An apolar surface built largely from loops poses a double problem: a binder must cover greasy side chains while finding partners for exposed backbone groups. The target here, a thyroglobulin type-1 domain-containing protein from Patellogastropoda, presented such a surface. All structures and binding effects were computed, not measured.

Target sequence: MKVLLLIFAAAWGASEAIQCTPGICAAVSCVSALNCNGRVENNGGFCGCCPVCITQLAEKESCLQTAFIGIPNNAECGPGLTCDKSSFTCVKTQAKREDDFPSCADARKVFLDQKQNGGILLGAEEPKCDSDGTYSAVQCIGSQCHCTSAGGKNLGYPVNRGLTQGMDCKCARDQDTYAKTGLIGKLFYCGPNGNYRNYQCVGSVCWCKDSNGKQVGQSINIGLLSTLHCAA

Starting 80-residue minibinder: MFEKFREIFEKMMKSKDLKEMIAYVLEMQDMTLEMKKELERKEEPSEEEHQMYYMMLQMYLEAVPEFFRRYEEEKRRRRQ

Folding the sequences together gives this model.
């Protein structure tokens, strides 16, 4: 039997593939994760609708099952471990993230120490930190600013420095958080500054979105778009 | 095009090299991710573009279990 033919025929025979529409989680029945002997991921499953229990793999244990994104994973390498791309086994994490992205407070201290000691680096910029010591969502280098994760990862969405009013990067950050779950079913239509757009159209259907990306009000036909007044 | 995806899947299923099989699945993953990125950049994606992404995603998600079945069979055969 040609399983490949059946797989593709089934996918093409369906009038619609499963989509992560704004309301899909209301239709999903979640299985309990109360007796989890691992990590509970609250935004698990295909569209991120359910809490799921993630098994923690030990050092040297195979992690090939976790190597492919988009699969609802029931496993990950445990604390302090990373899936090695050569062996596909869990190995001790090199302190790469901690080495590459210091805390915002530490990064700010390094910058201020350099400035005080007369070592002004061309194009260097004081990092902006939130009160909890994490990176503020908007960071700037010279004439451009971009979205940044709380841990200091550059998320893109470059914007001229004079055009950052209202920039919150909530969409860019939610996209990054979702990507870290290893899932790809949920789509993030971010605006050019990393914010959620205040409206969205897909085909002939349009709706308003709030600053957290949630639908506000009813969907309308695109022919009536001029009647749609979304909160700025 | 879905035709290229099918060709890569067939090569993966015929392969007898474990590393080559993984490389083919990773190529299918990359195709799916690229389609996702292209869709997410659109201001007004069409219903067809939206549906095409989820069709590609479904094909990829169905291909991965077939990869694991084939990979474990080949791995077991090599130990014997």
């Amino acid at each position: 039997m040609k399983v490949l033919l059946l797989i593709f025929a089934a996918a093409w025979g369906a009038s619609e593939a499963i989509q992560c529409t704004p309301g899909i989680c209301a239709a999903v029945s979640c299985v309990s994760a109360l007796n989890c002997n691992g990590r509970v991921e609250n935004n698990g499953g295909f569209c991120g609708c359910c809490p799921v229990c993630i098994t923690q793999l030990a050092e040297k244990e195979s992690c090939l099952q976790t190597a492919f994104i988009g699969i609802p994973n029931n496993a990950e390498c445990g604390p302090g471990l990373t899936c090695d791309k050569s062996s596909f086994t869990c190995v001790k994490t090199q302190a790469k993230r901690e080495d590459d992205f210091p805390s915002c407070a530490d990064a700010r201290k390094v910058f201020l120490d350099q400035k005080q000691n007369g070592g002004i680096l061309l194009g260097a910029e004081e990092p902006k930190c939130d009160s909890d010591g994490t990176y503020s969502a908007v960071q700037c280098i010279g004439s451009q600013c971009h979205c940044t994760s709380a841990g200091g990862k550059n998320l893109g969405y470059p914007v001229n420095r004079g055009l950052t009013q209202g920039m919150d990067c909530k969409c860019a950050r939610d996209q990054d958080t979702y990507a870290k779950t290893g899932l790809i079913g949920k789509l993030f239509y971010c605006g050019p500054n990393g914010n959620y757009r205040n409206y969205q159209c897909v085909g002939s259907v349009c709706w308003c979105k709030d600053s957290n990306g949630k639908q506000v009000g009813q969907s309308i036909n695109i022919g009536l778009l001029s009647t749609l007044h979304c909160a700025a | 095009m879905f035709e290229k995806f099918r060709e890569i899947f067939e090569k993966m299923m015929k392969s007898k090299d474990l590393k080559e099989m993984i490389a083919y699945v990773l190529e299918m993953q990359d195709m799916t991710l690229e389609m996702k990125k292209e869709l997410e950049r659109k201001e007004e994606p069409s219903e067809e573009e939206h549906q095409m992404y989820y069709m590609m995603l479904q094909m990829y998600l169905e291909a991965v279990p077939e990869f694991f079945r084939r990979y474990e069979e080949e791995k077991r055969r090599r130990r014997q």

Each mutant carried one or more swaps in the binder and was compared with the parent sequence, the best design at that point. Swaps were carried forward only when a mutant became the new parent.

Tyr54Ala appeared to have no effect on predicted binding. In helix 3, the tyrosine had contacted target Ile18, Gln19 and Leu187 and hydrogen-bonded to the Gly185 backbone. Alanine kept none of this, although a new hydrogen bond from binder Glu44 to target Tyr199 may have compensated.

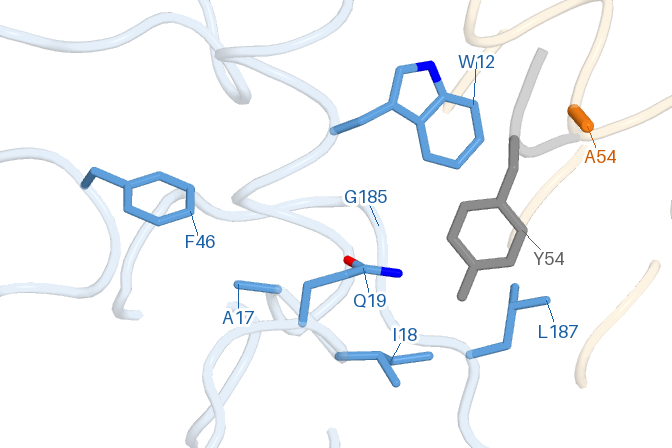
Tyr54Ala near target Ile18, Gln19, Gly185 and Leu187, with the old side chain gray, the new one orange and target residues blue. Here and below, any dashes link polar atoms that lie close in one sampled model; only those that persist from model to model count as bonds in the text.

With Phe9Tyr in helix 1 and Leu33Ile and Lys36Glu in helix 2, recognition was expected to continue unaltered. Position 9 let go of target Leu4, while position 33 stayed against target Ile69. Binder Glu36 retained target Leu187 but lost Ile184 and the hydrogen bond to the Lys186 backbone, contacts that seemed dispensable in this setting.

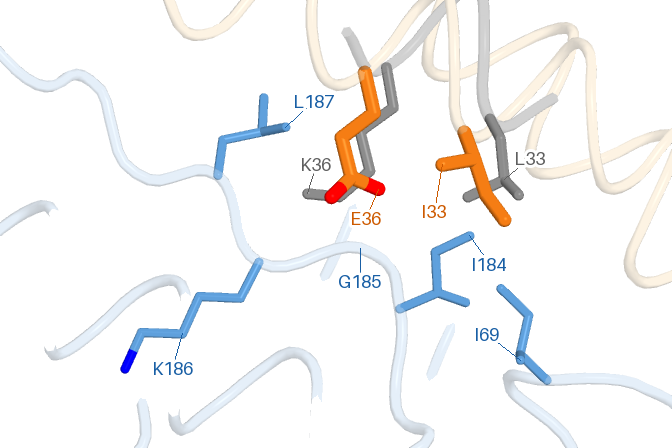
Lys36Glu and Leu33Ile beside target Ile69, Ile184, Lys186 and Leu187.

For Leu33Lys, the computation returned unaltered binding. Both side chains rested against target Ile69, suggesting that the methylene stem of lysine could stand in for leucine.

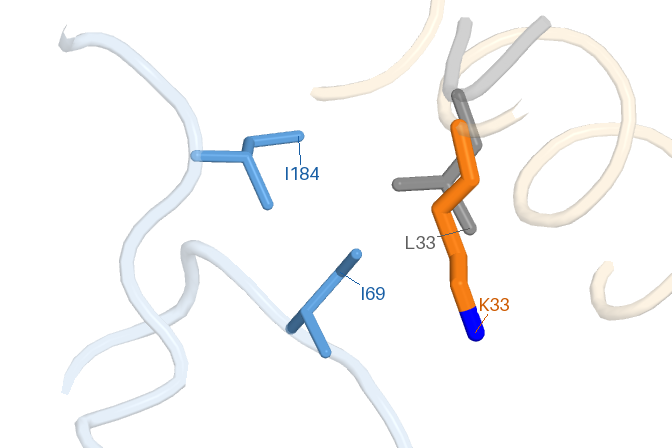
Leu33Lys with target Ile69 and Ile184.

The Phe68Ile mutant, altered in helix 3, was judged better in predicted binding and became the parent sequence. Isoleucine kept target Leu64 and Gln65 but gave up the target's own Phe68. Binder Phe67 and Tyr71 now reached target Phe88, and binder Gln58 met target Ile18, while some other contacts lapsed. Removing the bulky ring may have let the helix settle more favorably.

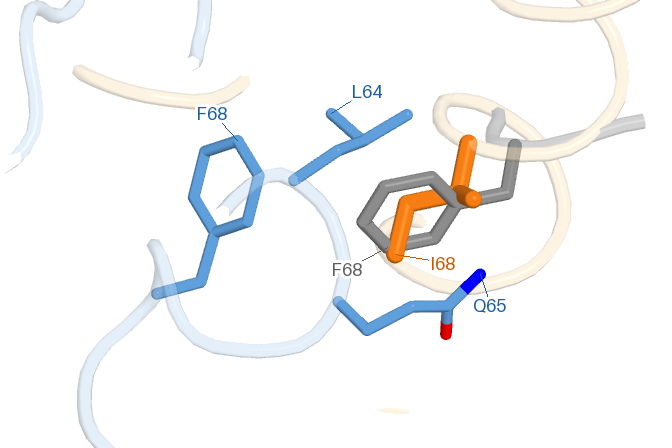
Binder Phe68Ile facing target Leu64, Gln65 and Phe68.

Glu43Gln with Ile68Ala appeared to leave modelled binding unchanged. In the binder's loop, position 43 traded packing against target Arg197 for a backbone hydrogen bond to it. Binder Ala68 held target Leu64 but not Gln65, hinting that this position needed little bulk.

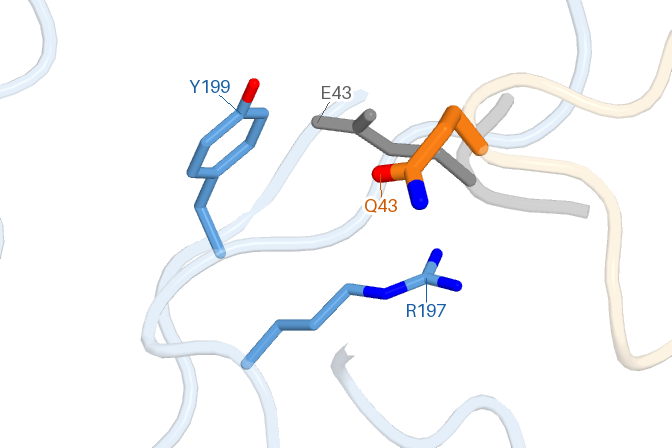
Glu43Gln near target Arg197 and Tyr199.

Were Glu43Asp and Leu57Ile introduced, recognition was predicted to stay the same. Aspartate formed a salt bridge with target Arg197 and a backbone hydrogen bond to Gln200, while position 57 in helix 3 kept target Ile18 and Ile184. Binder Leu39 lost target Tyr189, and the added polar contacts brought no net gain.

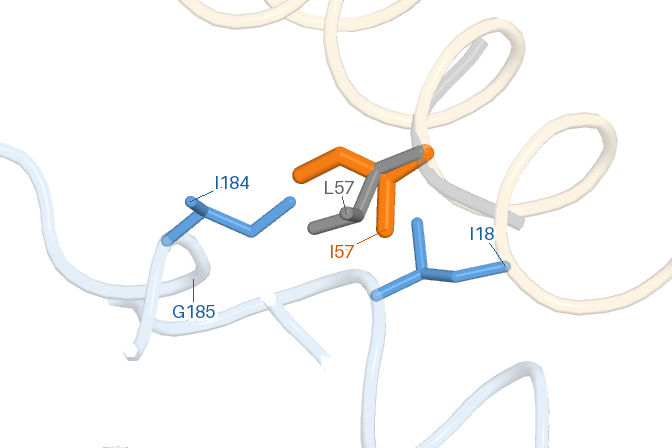
Leu57Ile beside target Ile18, Ile184 and Gly185.

Computed binding for Leu57Met with Ile68Lys was unaltered. Methionine stayed on target Ile184 and exchanged Ile18 for Gly185. Lysine left target Leu64 but lay along Gln65 and hydrogen-bonded to its backbone, so the exchanges may have balanced.

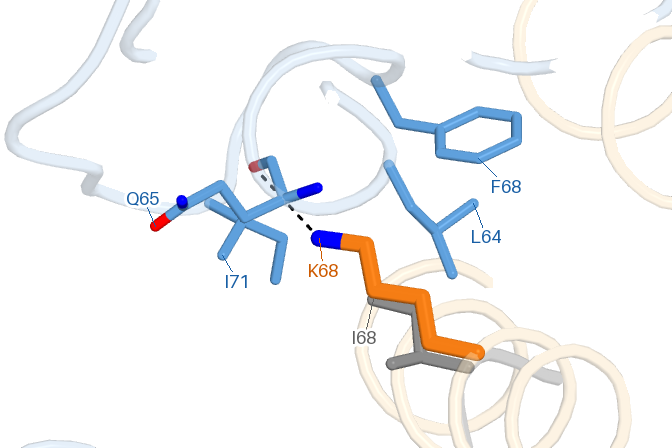
Ile68Lys with target Leu64, Gln65, Phe68 and Ile71.

Set against the parent sequence, the Leu39Val mutant was judged equivalent in predicted binding. In helix 2, leucine had leaned on target Leu187 and Tyr189, which the shorter valine only grazed. Close packing there seemed to matter little.

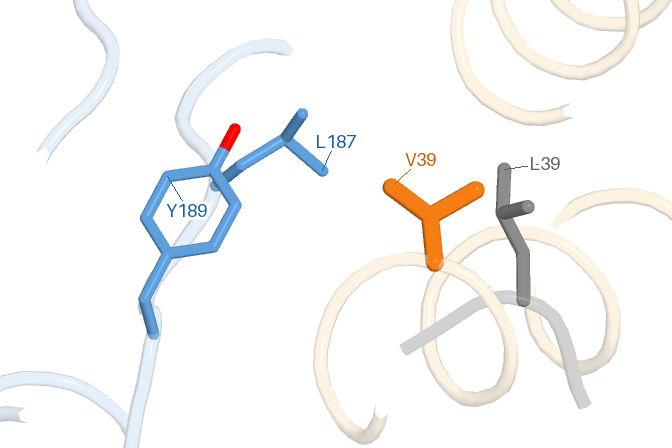
Leu39Val next to target Leu187 and Tyr189.

Gln29Glu with Gln51Met appeared to improve modelled binding, and both swaps entered the parent sequence. In helix 2, glutamate preserved glutamine's packing and hydrogen bond at target Ile69, adding contact with target Phe68 and a salt bridge to Lys85. Position 51 in helix 3 made no lasting contact in either form. Charge pairing was therefore the likelier cause, although neither swap was tested alone.

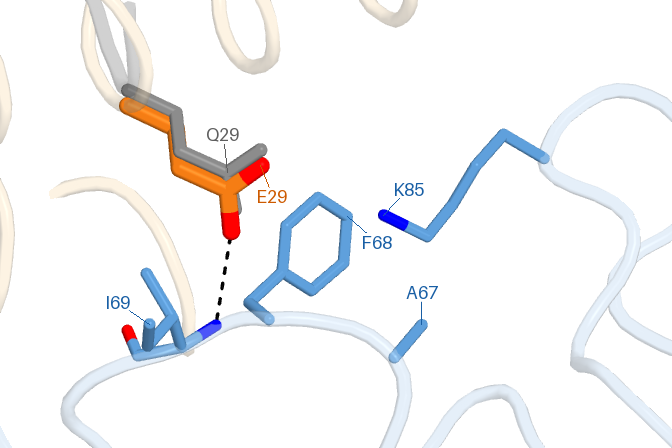
Gln29Glu among target Ala67, Phe68, Ile69 and Lys85.

With Ile68Phe and Tyr71Leu, recognition was expected to deteriorate. The restored ring regained target Phe68, which binder Glu29 and Phe67 both lost. Further along helix 3, leucine merely brushed target Leu64, whereas tyrosine had covered Leu64 and Phe88. Crowding at position 68, thinner coverage at 71, or both could have been responsible.

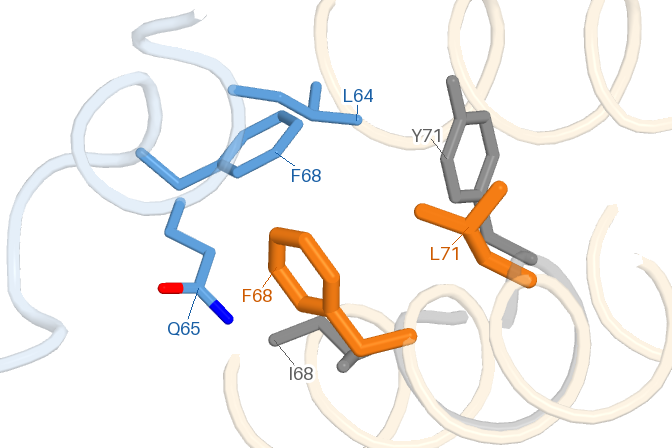
Ile68Phe and Tyr71Leu near target Leu64, Gln65 and Phe68, with the old binder laid onto the new pose.

Weaker binding was computed for Leu61Ile. In helix 3, leucine had only skimmed target Gly70 and Ile71, whereas isoleucine pressed against Phe46 and Ile71. Elsewhere, however, binder Leu26, Tyr60 and Glu72 lost their respective interactions with target Lys85, Ile184 and Gln65. Branching close to the backbone may have bought local packing at the expense of the wider fit.

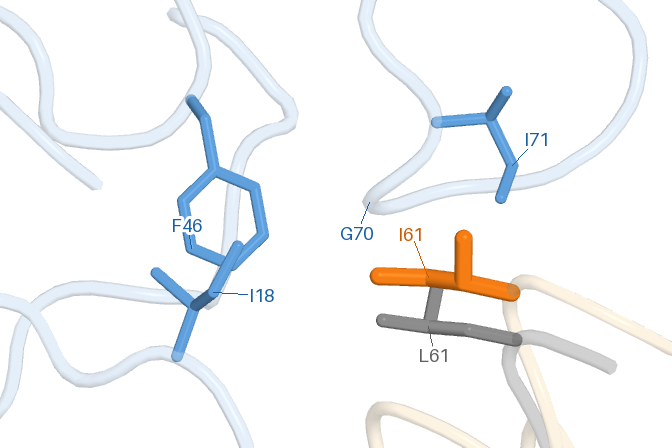
Leu61Ile with target Phe46, Gly70 and Ile71.

The mutant combining Glu43Val, Glu44Asn and Leu61Gln was judged better in predicted binding and became the parent sequence. In the loop, valine gave up target Arg197 but kept the backbone hydrogen bond to Gln200, and asparagine settled against target Cys201, which glutamate had scarcely reached. Binder Gln61 contacted target Ile71 and hydrogen-bonded to the Gly70 backbone. An amide plausibly suited that exposed backbone, but the credit could not be divided among the swaps.

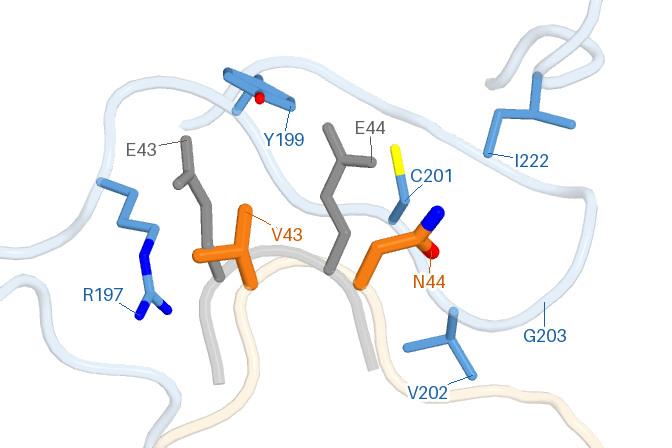
Glu43Val and Glu44Asn near target Arg197, Tyr199 and Cys201.

Val25Ala, Glu29Ala and Tyr54Pro together appeared to impair predicted binding severely. In helix 2, Ala25 still touched target Phe68, but binder Ala29 lost all of glutamate's contacts, including the salt bridge. Proline surrendered target Gly185 and Leu187, and the binder's pose shifted. Because alanine had been tolerated at position 54, helix distortion by proline or the losses in helix 2 seemed likelier causes than the missing ring.

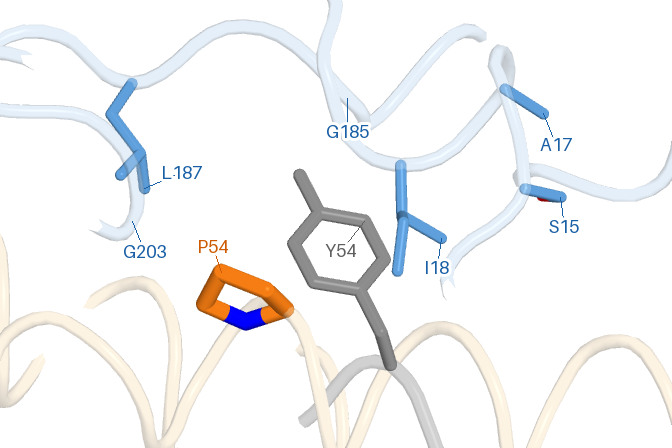
Tyr54Pro near target Ile18, Gly185, Leu187 and Gly203.

Were Lys36Tyr and Met55Gln made, recognition was predicted to deteriorate sharply. Tyrosine kept target Ile184 and Leu187 and added a hydrogen bond to the Lys186 backbone, while position 55 in helix 3 had no stable partner before or after. These local contacts did not explain the drop. Losses elsewhere, including those of binder Leu26 with target Phe68 and binder Glu72 with target Gln65, may have contributed.

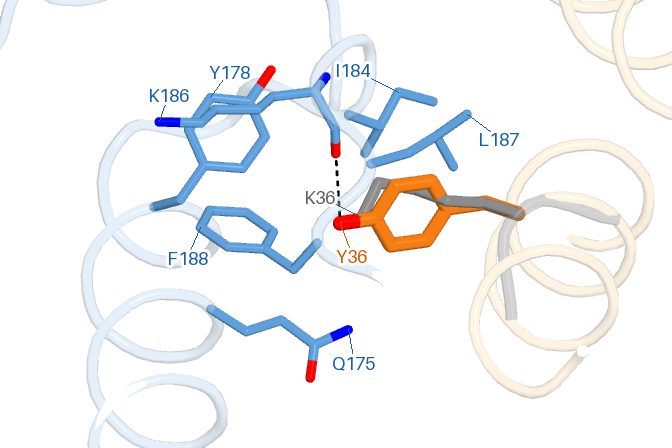
Lys36Tyr beside target Ile184, Lys186 and Leu187.

For Lys36Gln with Phe67Asn, the computation gave far weaker binding. Glutamine retained target Leu187 but not Ile184. In helix 3, asparagine abandoned the aromatic contacts with target Phe68 and Phe88, and binder Glu29 lost its salt bridge. A small polar group probably could not replace the ring, although a cost at position 36 could not be excluded.

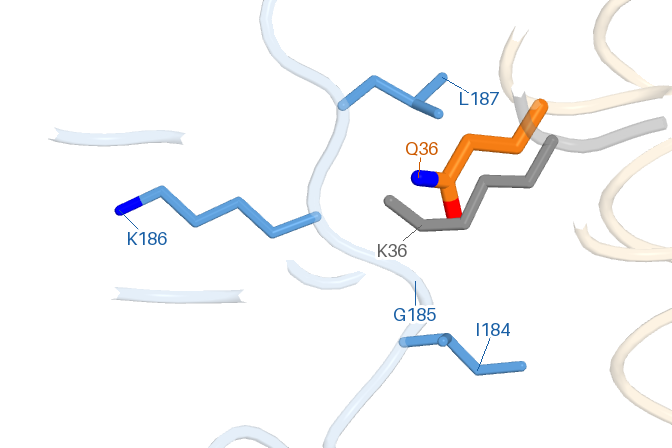
Lys36Gln with target Ile184, Gly185, Lys186 and Leu187.

The Pro45Ser mutant was judged equivalent to the parent sequence in modelled binding. In the loop, serine lost proline's contact with target Tyr189, kept the backbone-to-backbone hydrogen bond with Gly203 and added another with Cys201. Backbone pairing may have offset the lost packing.

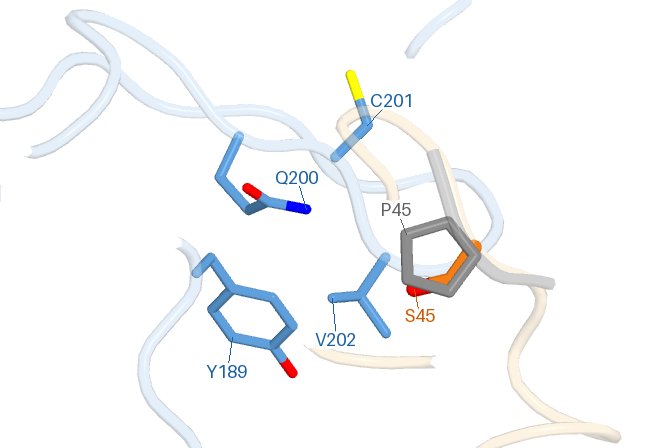
Pro45Ser near target Tyr189, Gln200, Cys201 and Val202.

The best design overall carried Gln29Glu, Glu43Val, Glu44Asn, Gln51Met, Leu61Gln and Phe68Ile. Its predicted binding was far better than that of the start, and its interface was modelled with confidence.

Final sequence: MFEKFREIFEKMMKSKDLKEMIAYVLEMEDMTLEMKKELERKVNPSEEEHMMYYMMLQMYQEAVPEFIRRYEEEKRRRRQ

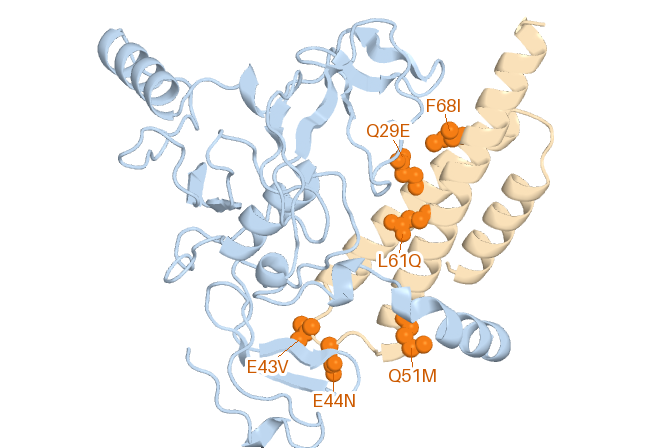
The final complex, with the target pale blue, the binder pale orange and side chains differing from the start as orange spheres.

The predictions favored apolar coverage of target Leu64, Phe68, Ile69, Ile71 and Phe88, supplied by aliphatic binder residues at 22, 25, 26, 33, 64 and 68 and aromatic ones at 67 and 71. They also favored designs with polar partners beside that patch: binder Glu29 for target Lys85 and the Ile69 backbone, and binder Gln61 for the target Gly70 backbone. Binder Lys36, Glu40, Tyr53 and Leu57 combined packing and hydrogen bonds along target Ile184 to Phe188, while the binder's loop paired through its backbone with target Gln200 and Gly203.

Binder positions 33, 39, 43, 45 and 57 tolerated the swaps tried, and 54 accepted alanine. The predictions disfavored phenylalanine at 68 and isoleucine at 61. Less certainly, because these swaps came in groups, they argued against proline at 54, trimming 25 and 29 to alanine, removing the rings at 67 or 71, and tyrosine or glutamine at 36, although glutamate there had been tolerated in the starting design.